Engineer: The target is a site-specific integrase from Bacillota: MRTRIYRVQLFIDYLDDYGITSLSSLTAQHLSEYTRTIAGYHKKSISAILTTLRSFLRFLYLNGYHEKDNR

The starting design is an 84-residue minibinder: MGEEAREILRVFIRELRRGNKARALEAAFRAAREVARRTGNPEAVFLARQLLRVVFKAFEGGDFSEEDKEEALRLAERLERLLQ

A model of the two together, with the target as the first chain:
């Protein structure tokens, strides 16, 4: 849990620095661009980070973020 | 200097009371970031991390009880007062 919290925190920190102040504005391109910033990490770490982030984004989707972005 | 974090915590409290767990979780992450940036108070950092741990249960297990909600609200209110 601590590691997964940290992974999500780093992604949110990146988005805030990138000017995305609400997760309802997320796009697939934002995740792709973040993936490039971590490309120097070990492959197993990159895979684990992306698994965590996809689960987090699915949680947002299932809890209402998708309905606002569906327009 | 604590005003930004307190405003984020008010958003957290409001969204959590409304049942908007995803928005509350986002606010919890943003509050923890703001507290960490302004750190000079280890108790505030600790409370922000504890708040995140409680709310992250809704994401991790999908199981967020009324007891968890009450604990999260107590932590957020305590953190808000600490940042006055």

Analyst: All structures and effects on binding here are computed predictions, not measurements.

Engineer: Trial 1 makes Arg30Ser, Arg53Lys and Phe56Tyr in the binder. Arg30 salt-bridges target Asp16 and hydrogen-bonds to the target backbone, while Arg53 and Phe56 lie against target Met1 and Ile5. Do these mutations sacrifice binding strength?

Analyst: Yes, much of the predicted strength is sacrificed, and no reliable pose emerges. Serine may be too short to replace Arg30, though any of the mutations could contribute. The starting design remains our template, the best design so far.

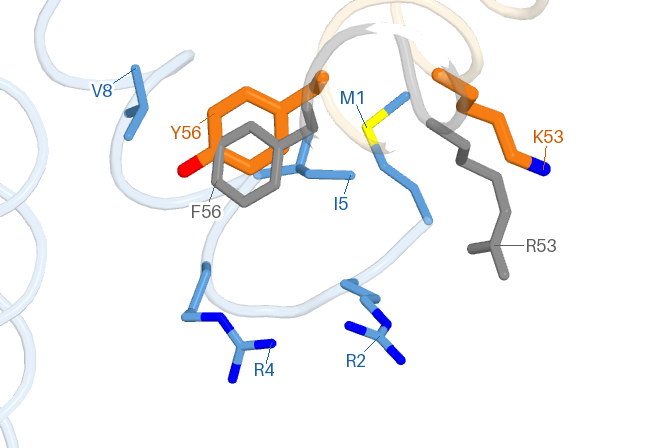
Binder Phe56Tyr and Arg53Lys, old side chains gray and new ones orange, with target Met1, Arg2, Arg4, Ile5 and Val8 in blue. Only one of the repeated predictions is pictured each time, with dashes for its possible hydrogen bonds; only those that persist from model to model count as bonds in the text.

Engineer: Trial 2 makes Arg23Pro and Phe59Leu. Binder Arg23 rests on target Tyr65, and binder Phe59 on target Ser55, Phe56 and Phe59. Is binding unchanged?

Analyst: Yes, predicted binding is about the same, so the template stays. Proline still meets target Tyr65, and leucine keeps target Phe56 and Phe59, suggesting that another hydrophobic side chain can serve this aromatic patch.

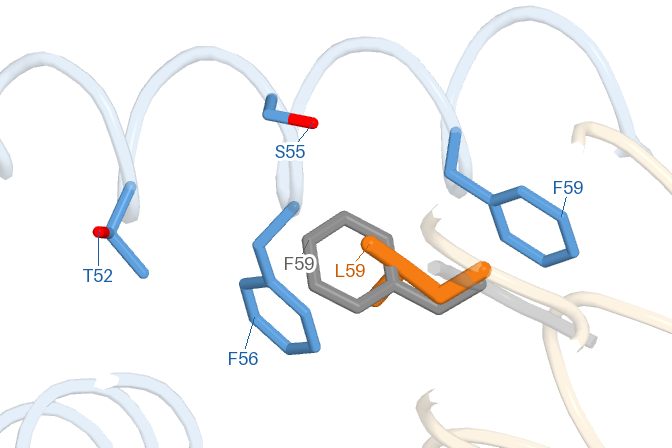
Binder Phe59Leu beside target Ser55, Phe56 and Phe59.

Engineer: Trial 3 combines Ala22Arg, Phe29Ser and Phe56Leu. Binder Ala22 touches target Leu60 and Tyr65, and both phenylalanines cover the target helix around Ile5 and Val8. Does this improve binding, or is it a liability?

Analyst: It's a large predicted liability, leaving the binder's placement uncertain. Shrinking both aromatics probably strips away hydrophobic packing, and arginine may crowd alanine's spot.

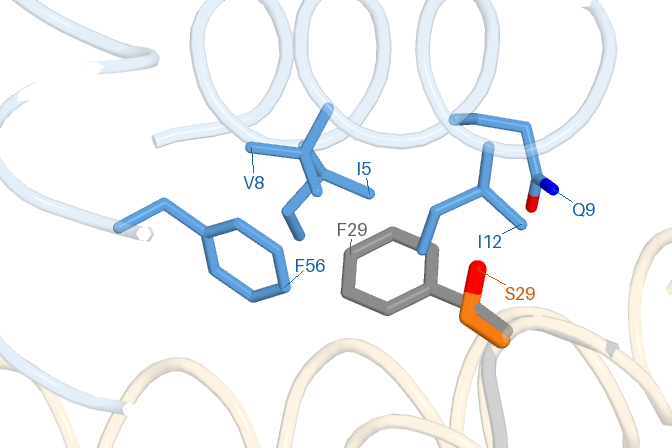
Binder Phe29Ser, overlaid on the template's pose, with target Ile5, Val8, Gln9 and Ile12.

Engineer: Trial 4 makes Glu26Leu and Phe56Tyr. Glu26, on binder helix 2, hydrogen-bonds to target Tyr65 and the backbone of target Leu23. Phe56, on binder helix 3, contacts target Met1, Arg4, Ile5 and Val8. Does this weaken or strengthen the association?

Analyst: It strengthens the predicted association, and both mutations enter the template. Leucine settles against target Ile12, Leu23 and Leu60, while tyrosine keeps the old ring's partners. That nonpolar patch plausibly suits leucine better than a glutamate, which is costly to bury, but neither mutation is tested alone.

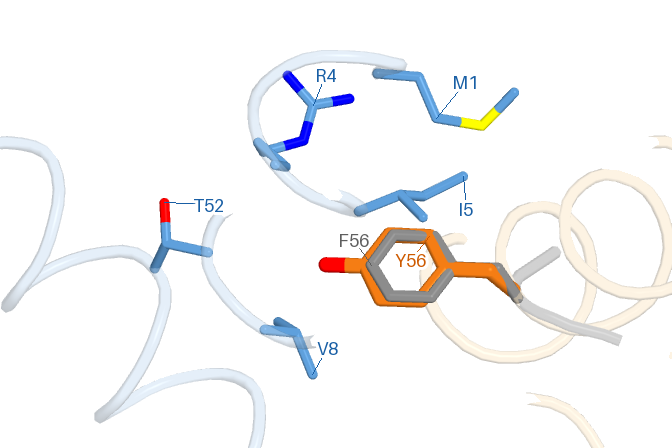
Binder Phe56Tyr with target Met1, Arg4, Ile5 and Val8.

Engineer: Trial 5 makes Glu15Lys and Ala22Leu. Binder Glu15, on helix 1, has no stable target contact, and Ala22 now touches target Leu60 and Asn63. Does the variant retain, exceed or fall short of the template's binding?

Analyst: It falls far short in the prediction, with no dependable pose. Binder position 22 may lack room for leucine, although the charge reversal could also matter.

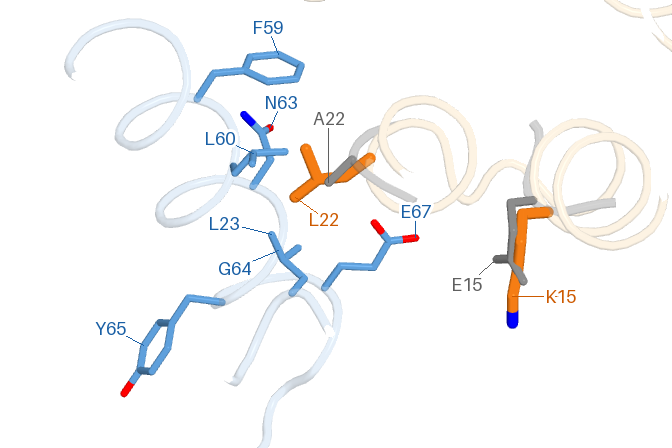
Binder Ala22Leu and Glu15Lys, with target Leu60, Asn63 and Tyr65.

Engineer: Trial 6 makes Leu26Glu, Ala44Leu and Tyr56Leu. Binder Leu26 sits on target Ile12, Leu23 and Leu60, Tyr56 covers the target's N-terminal end, and Ala44 has no lasting contact. Is binding strength sacrificed?

Analyst: Yes, predicted strength drops sharply, and the pose shifts. Glutamate regains its hydrogen bonds, the leucine at 56 reaches target Gln9 and Ile12, and binder Phe29 leaves target Ile5 and Val8. I infer that binder Leu26 and Tyr56 together help hold the helices in register.

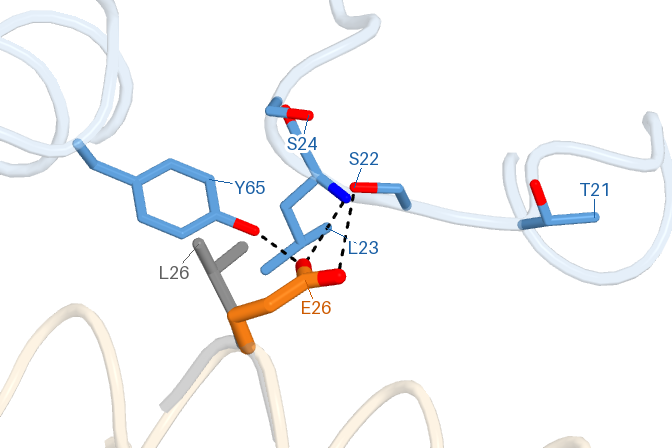
Binder Leu26Glu, with the old binder overlaid on the new pose, near target Ser22, Leu23 and Tyr65.

Engineer: Trial 7 makes Arg23Ala, Ala32Leu and Phe59Leu. Binder Arg23 grazes the target around Tyr65, Ala32 grazes target Gln9, and binder Phe59 meets target Phe59. Does this leave binding unchanged?

Analyst: No, predicted binding goes far down. Binder Ala23 has no steady partner, Leu32 still only grazes target Gln9, and Leu59 meets target Phe56 and Phe59. Some packing on target Asp16 and Met1 disappears elsewhere, but the contacts don't explain so large a drop.

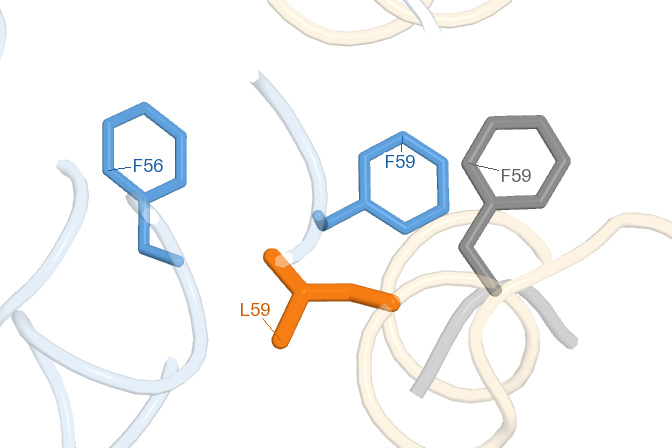
Binder Phe59Leu with target Phe56 and Phe59.

Engineer: Trial 8 pairs Phe59Tyr with Glu60Arg. Binder Phe59 lies against target Phe59, and Glu60 salt-bridges target Arg4. Is this an improvement or a liability?

Analyst: It's a severe liability for predicted binding, and no clear pose forms. The new arginine may repel target Arg4, and tyrosine's hydroxyl may suit the nonpolar patch poorly.

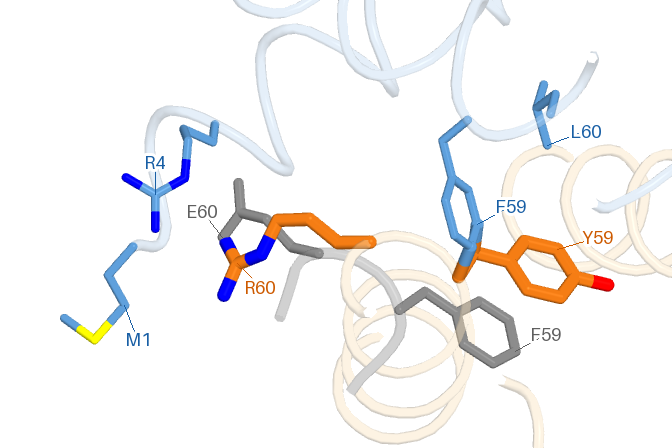
Binder Phe59Tyr and Glu60Arg near target Arg4 and Phe59.

Engineer: Trial 9 makes Leu26Thr, Ala32Gly and Leu52Tyr. Binder Leu26 fills the patch around target Leu23, Ala32 skims target Gln9, and Leu52 touches target Ile5. Does the association weaken or strengthen?

Analyst: It's predicted to weaken greatly, with no settled placement. Threonine offers less nonpolar surface, glycine can destabilize a helix, and tyrosine adds bulk, so there are several possible causes.

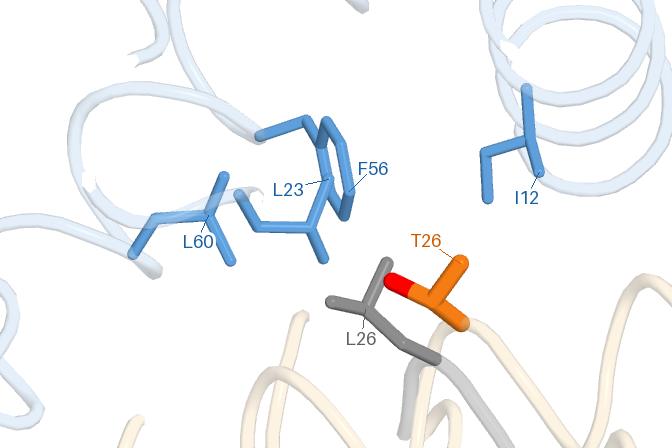
Binder Leu26Thr with target Ile12, Leu23, Phe56 and Leu60.

Engineer: Trial 10 makes Phe29Tyr, Arg33Lys and Lys57Arg. Binder Phe29 contacts target Ile5, Val8, Gln9 and Ile12, Arg33 salt-bridges target Asp13 and Asp16, and Lys57 touches target Met1. Does this retain, exceed or fall short of the template's binding?

Analyst: Predicted binding falls far short, and the pose is unresolved. These mutations are conservative, but burying a hydroxyl at binder position 29 may be costly, and lysine may bridge neighboring aspartates less well than arginine.

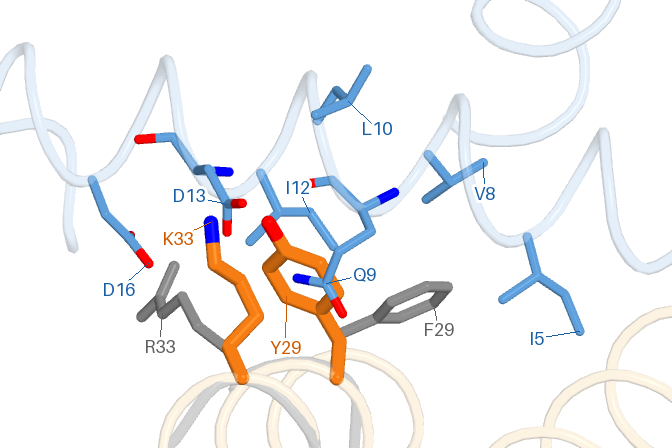
Binder Phe29Tyr and Arg33Lys, overlaid on the template's pose, with target Val8, Ile12, Asp13 and Asp16.

Engineer: Trial 11 makes Asn20Leu and Phe29Ala. Binder Asn20 is in a loop without steady target contact, while Phe29 lies along the target helix from Ile5 to Ile12. Does this sacrifice strength?

Analyst: Yes, the predicted loss is large, with no trustworthy pose. Removing the ring likely leaves a hydrophobic gap, though the loop mutation can't be excluded.

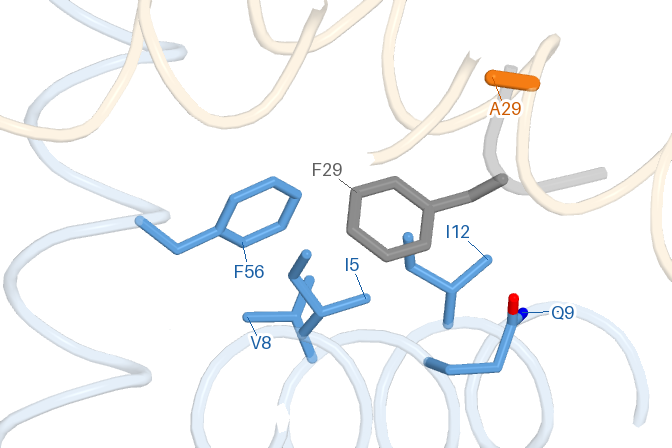
Binder Phe29Ala, overlaid on the template's pose, with target Ile5, Val8, Gln9 and Ile12.

Engineer: Trial 12 makes Arg23Lys, Lys57Asp and Glu60Leu. Binder Arg23 brushes target Gly64, Tyr65 and Glu67, Lys57 touches target Met1, and Glu60 salt-bridges target Arg4. Is binding unchanged?

Analyst: No, predicted binding goes up, and all three mutations join the template. Binder Leu60 packs against target Phe59, while Lys23 and Asp57 only brush target Leu23 and Ile5, respectively. Binder Arg33 also trades target Asp16 for Asp17. The added hydrophobic packing may outweigh the lost bridge to target Arg4, but no mutation's effect is isolated.

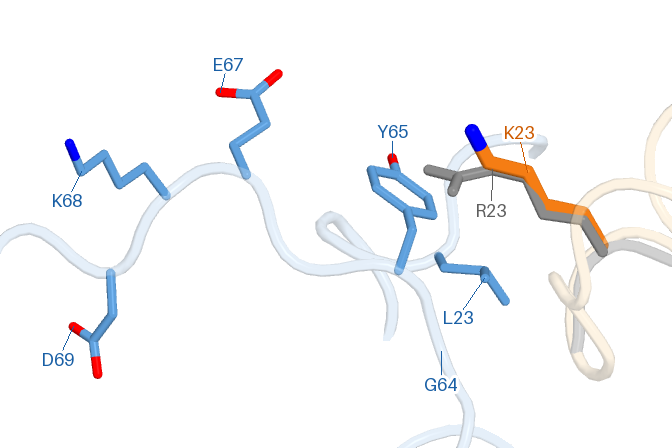
Binder Arg23Lys with target Leu23, Gly64, Tyr65 and Glu67.

Engineer: Trial 13 makes Arg30Gln and Phe59Asn. Binder Arg30 engages target Asp16 and the backbone of target Thr21, and binder Phe59 meets target Phe59. Does this improve binding, or is it a liability?

Analyst: It's a major predicted liability, and the binder finds no definite position. Glutamine cannot form the salt bridge, and asparagine is small and polar, so both charge pairing and packing probably suffer.

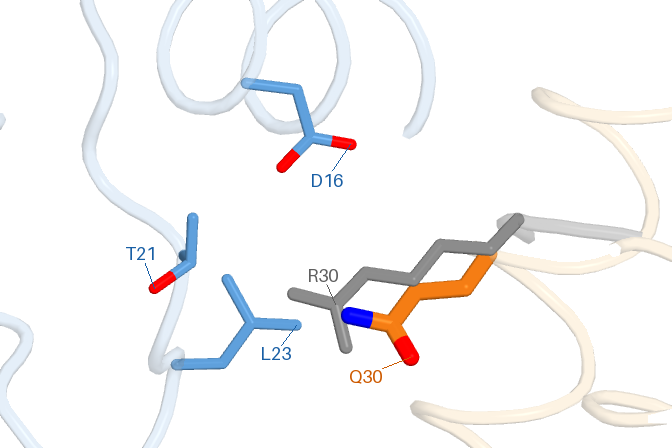
Binder Arg30Gln with target Asp16, Thr21 and Leu23.

Engineer: Trial 14 makes Lys23Met, Arg53Leu and Asp57Tyr. Binder Lys23 and Asp57 lightly touch target Leu23 and Ile5, respectively, while Arg53 lies against target Ile5 and the like-charged Arg2. Does the association weaken or strengthen?

Analyst: It weakens in the prediction. Methionine only skims target Leu23, leucine keeps target Arg2 but loses Ile5, and tyrosine now rests on that isoleucine. Binder Phe29 and Arg30 lose hydrogen bonds to target Gln9 and Thr21, which may outweigh any relief of charge repulsion.

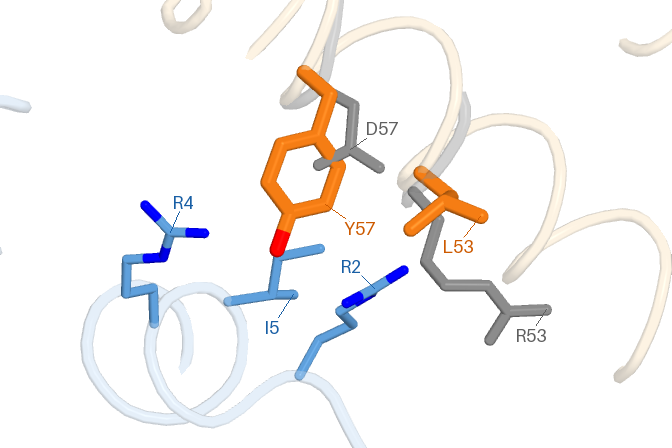
Binder Arg53Leu and Asp57Tyr with target Arg2, Arg4 and Ile5.

Engineer: Trial 15 makes Arg30Ser and Arg33Lys. Binder Arg30 pairs with target Asp16, and Arg33 with target Asp13 and Asp17. Does the variant retain, exceed or fall short of the template's binding?

Analyst: Its predicted binding falls far short, without a reliable pose. Only these arginines change, so at least one matters, probably because a long side chain with a forked, hydrogen-bonding tip suits the aspartate cluster.

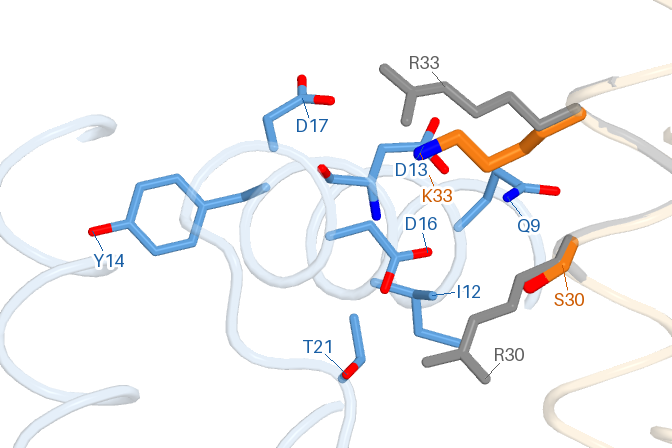
Binder Arg33Lys and Arg30Ser, overlaid on the template's pose, with target Asp13, Asp16, Asp17 and Thr21.

Engineer: Trial 16 makes Phe29Ser, Tyr56Val and Leu60Ala. Binder Phe29 and Tyr56 share target Ile5 and Val8, and binder Leu60 touches target Phe59. Is strength sacrificed?

Analyst: Yes, predicted strength falls steeply, and the placement is uncertain. Each mutation shrinks a packing side chain, which likely hollows out the interface.

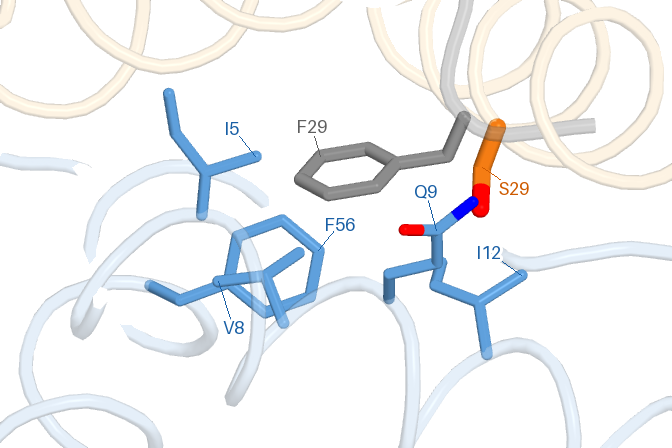
Binder Phe29Ser with target Ile5, Val8, Gln9, Ile12 and Phe56.

Engineer: Which design comes out best overall?

Analyst: The template from trial 12, carrying Arg23Lys, Glu26Leu, Phe56Tyr, Lys57Asp and Glu60Leu. It has a confidently modelled interface and is predicted to bind better than the start: MGEEAREILRVFIRELRRGNKAKALLAAFRAAREVARRTGNPEAVFLARQLLRVVYDAFLGGDFSEEDKEEALRLAERLERLLQ

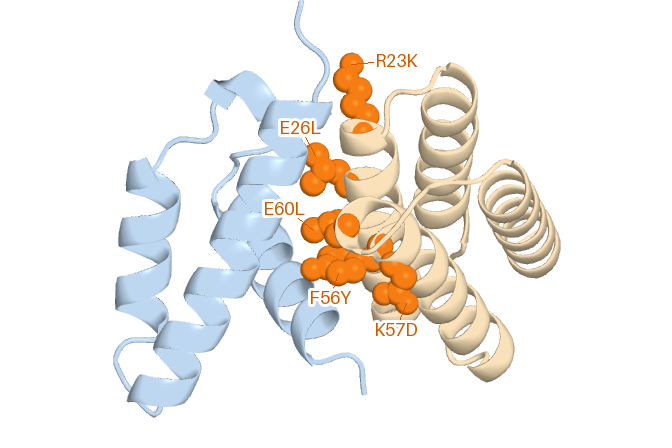
The final complex, target pale blue and binder pale orange, with side chains that differ from the start as orange spheres.

Engineer: What does this target want from a binder?

Analyst: The predictions favor a hydrophobic face on binder helices 2 and 3, edged by arginines. Binder Phe29 and an aromatic at 56 cover target Ile5 and Val8, with binder Leu52 and Arg53 alongside. Binder Leu26 meets target Ile12 and Leu23, while binder Leu25, Phe59 and Leu60 gather around target Phe59. Binder Arg30 and Arg33 pair with target Asp13, Asp16 and Asp17, and a small alanine at binder position 22 fits against target Leu60.

On the binder, the predictions disfavor shrinking the rings at 29 and 56, adding a hydroxyl at 29, enlarging 22, replacing the arginines at 30 and 33, putting polar groups at 26 or 59, and placing a positive charge at 60. Every trial combines mutations, so these preferences for individual positions remain inferences.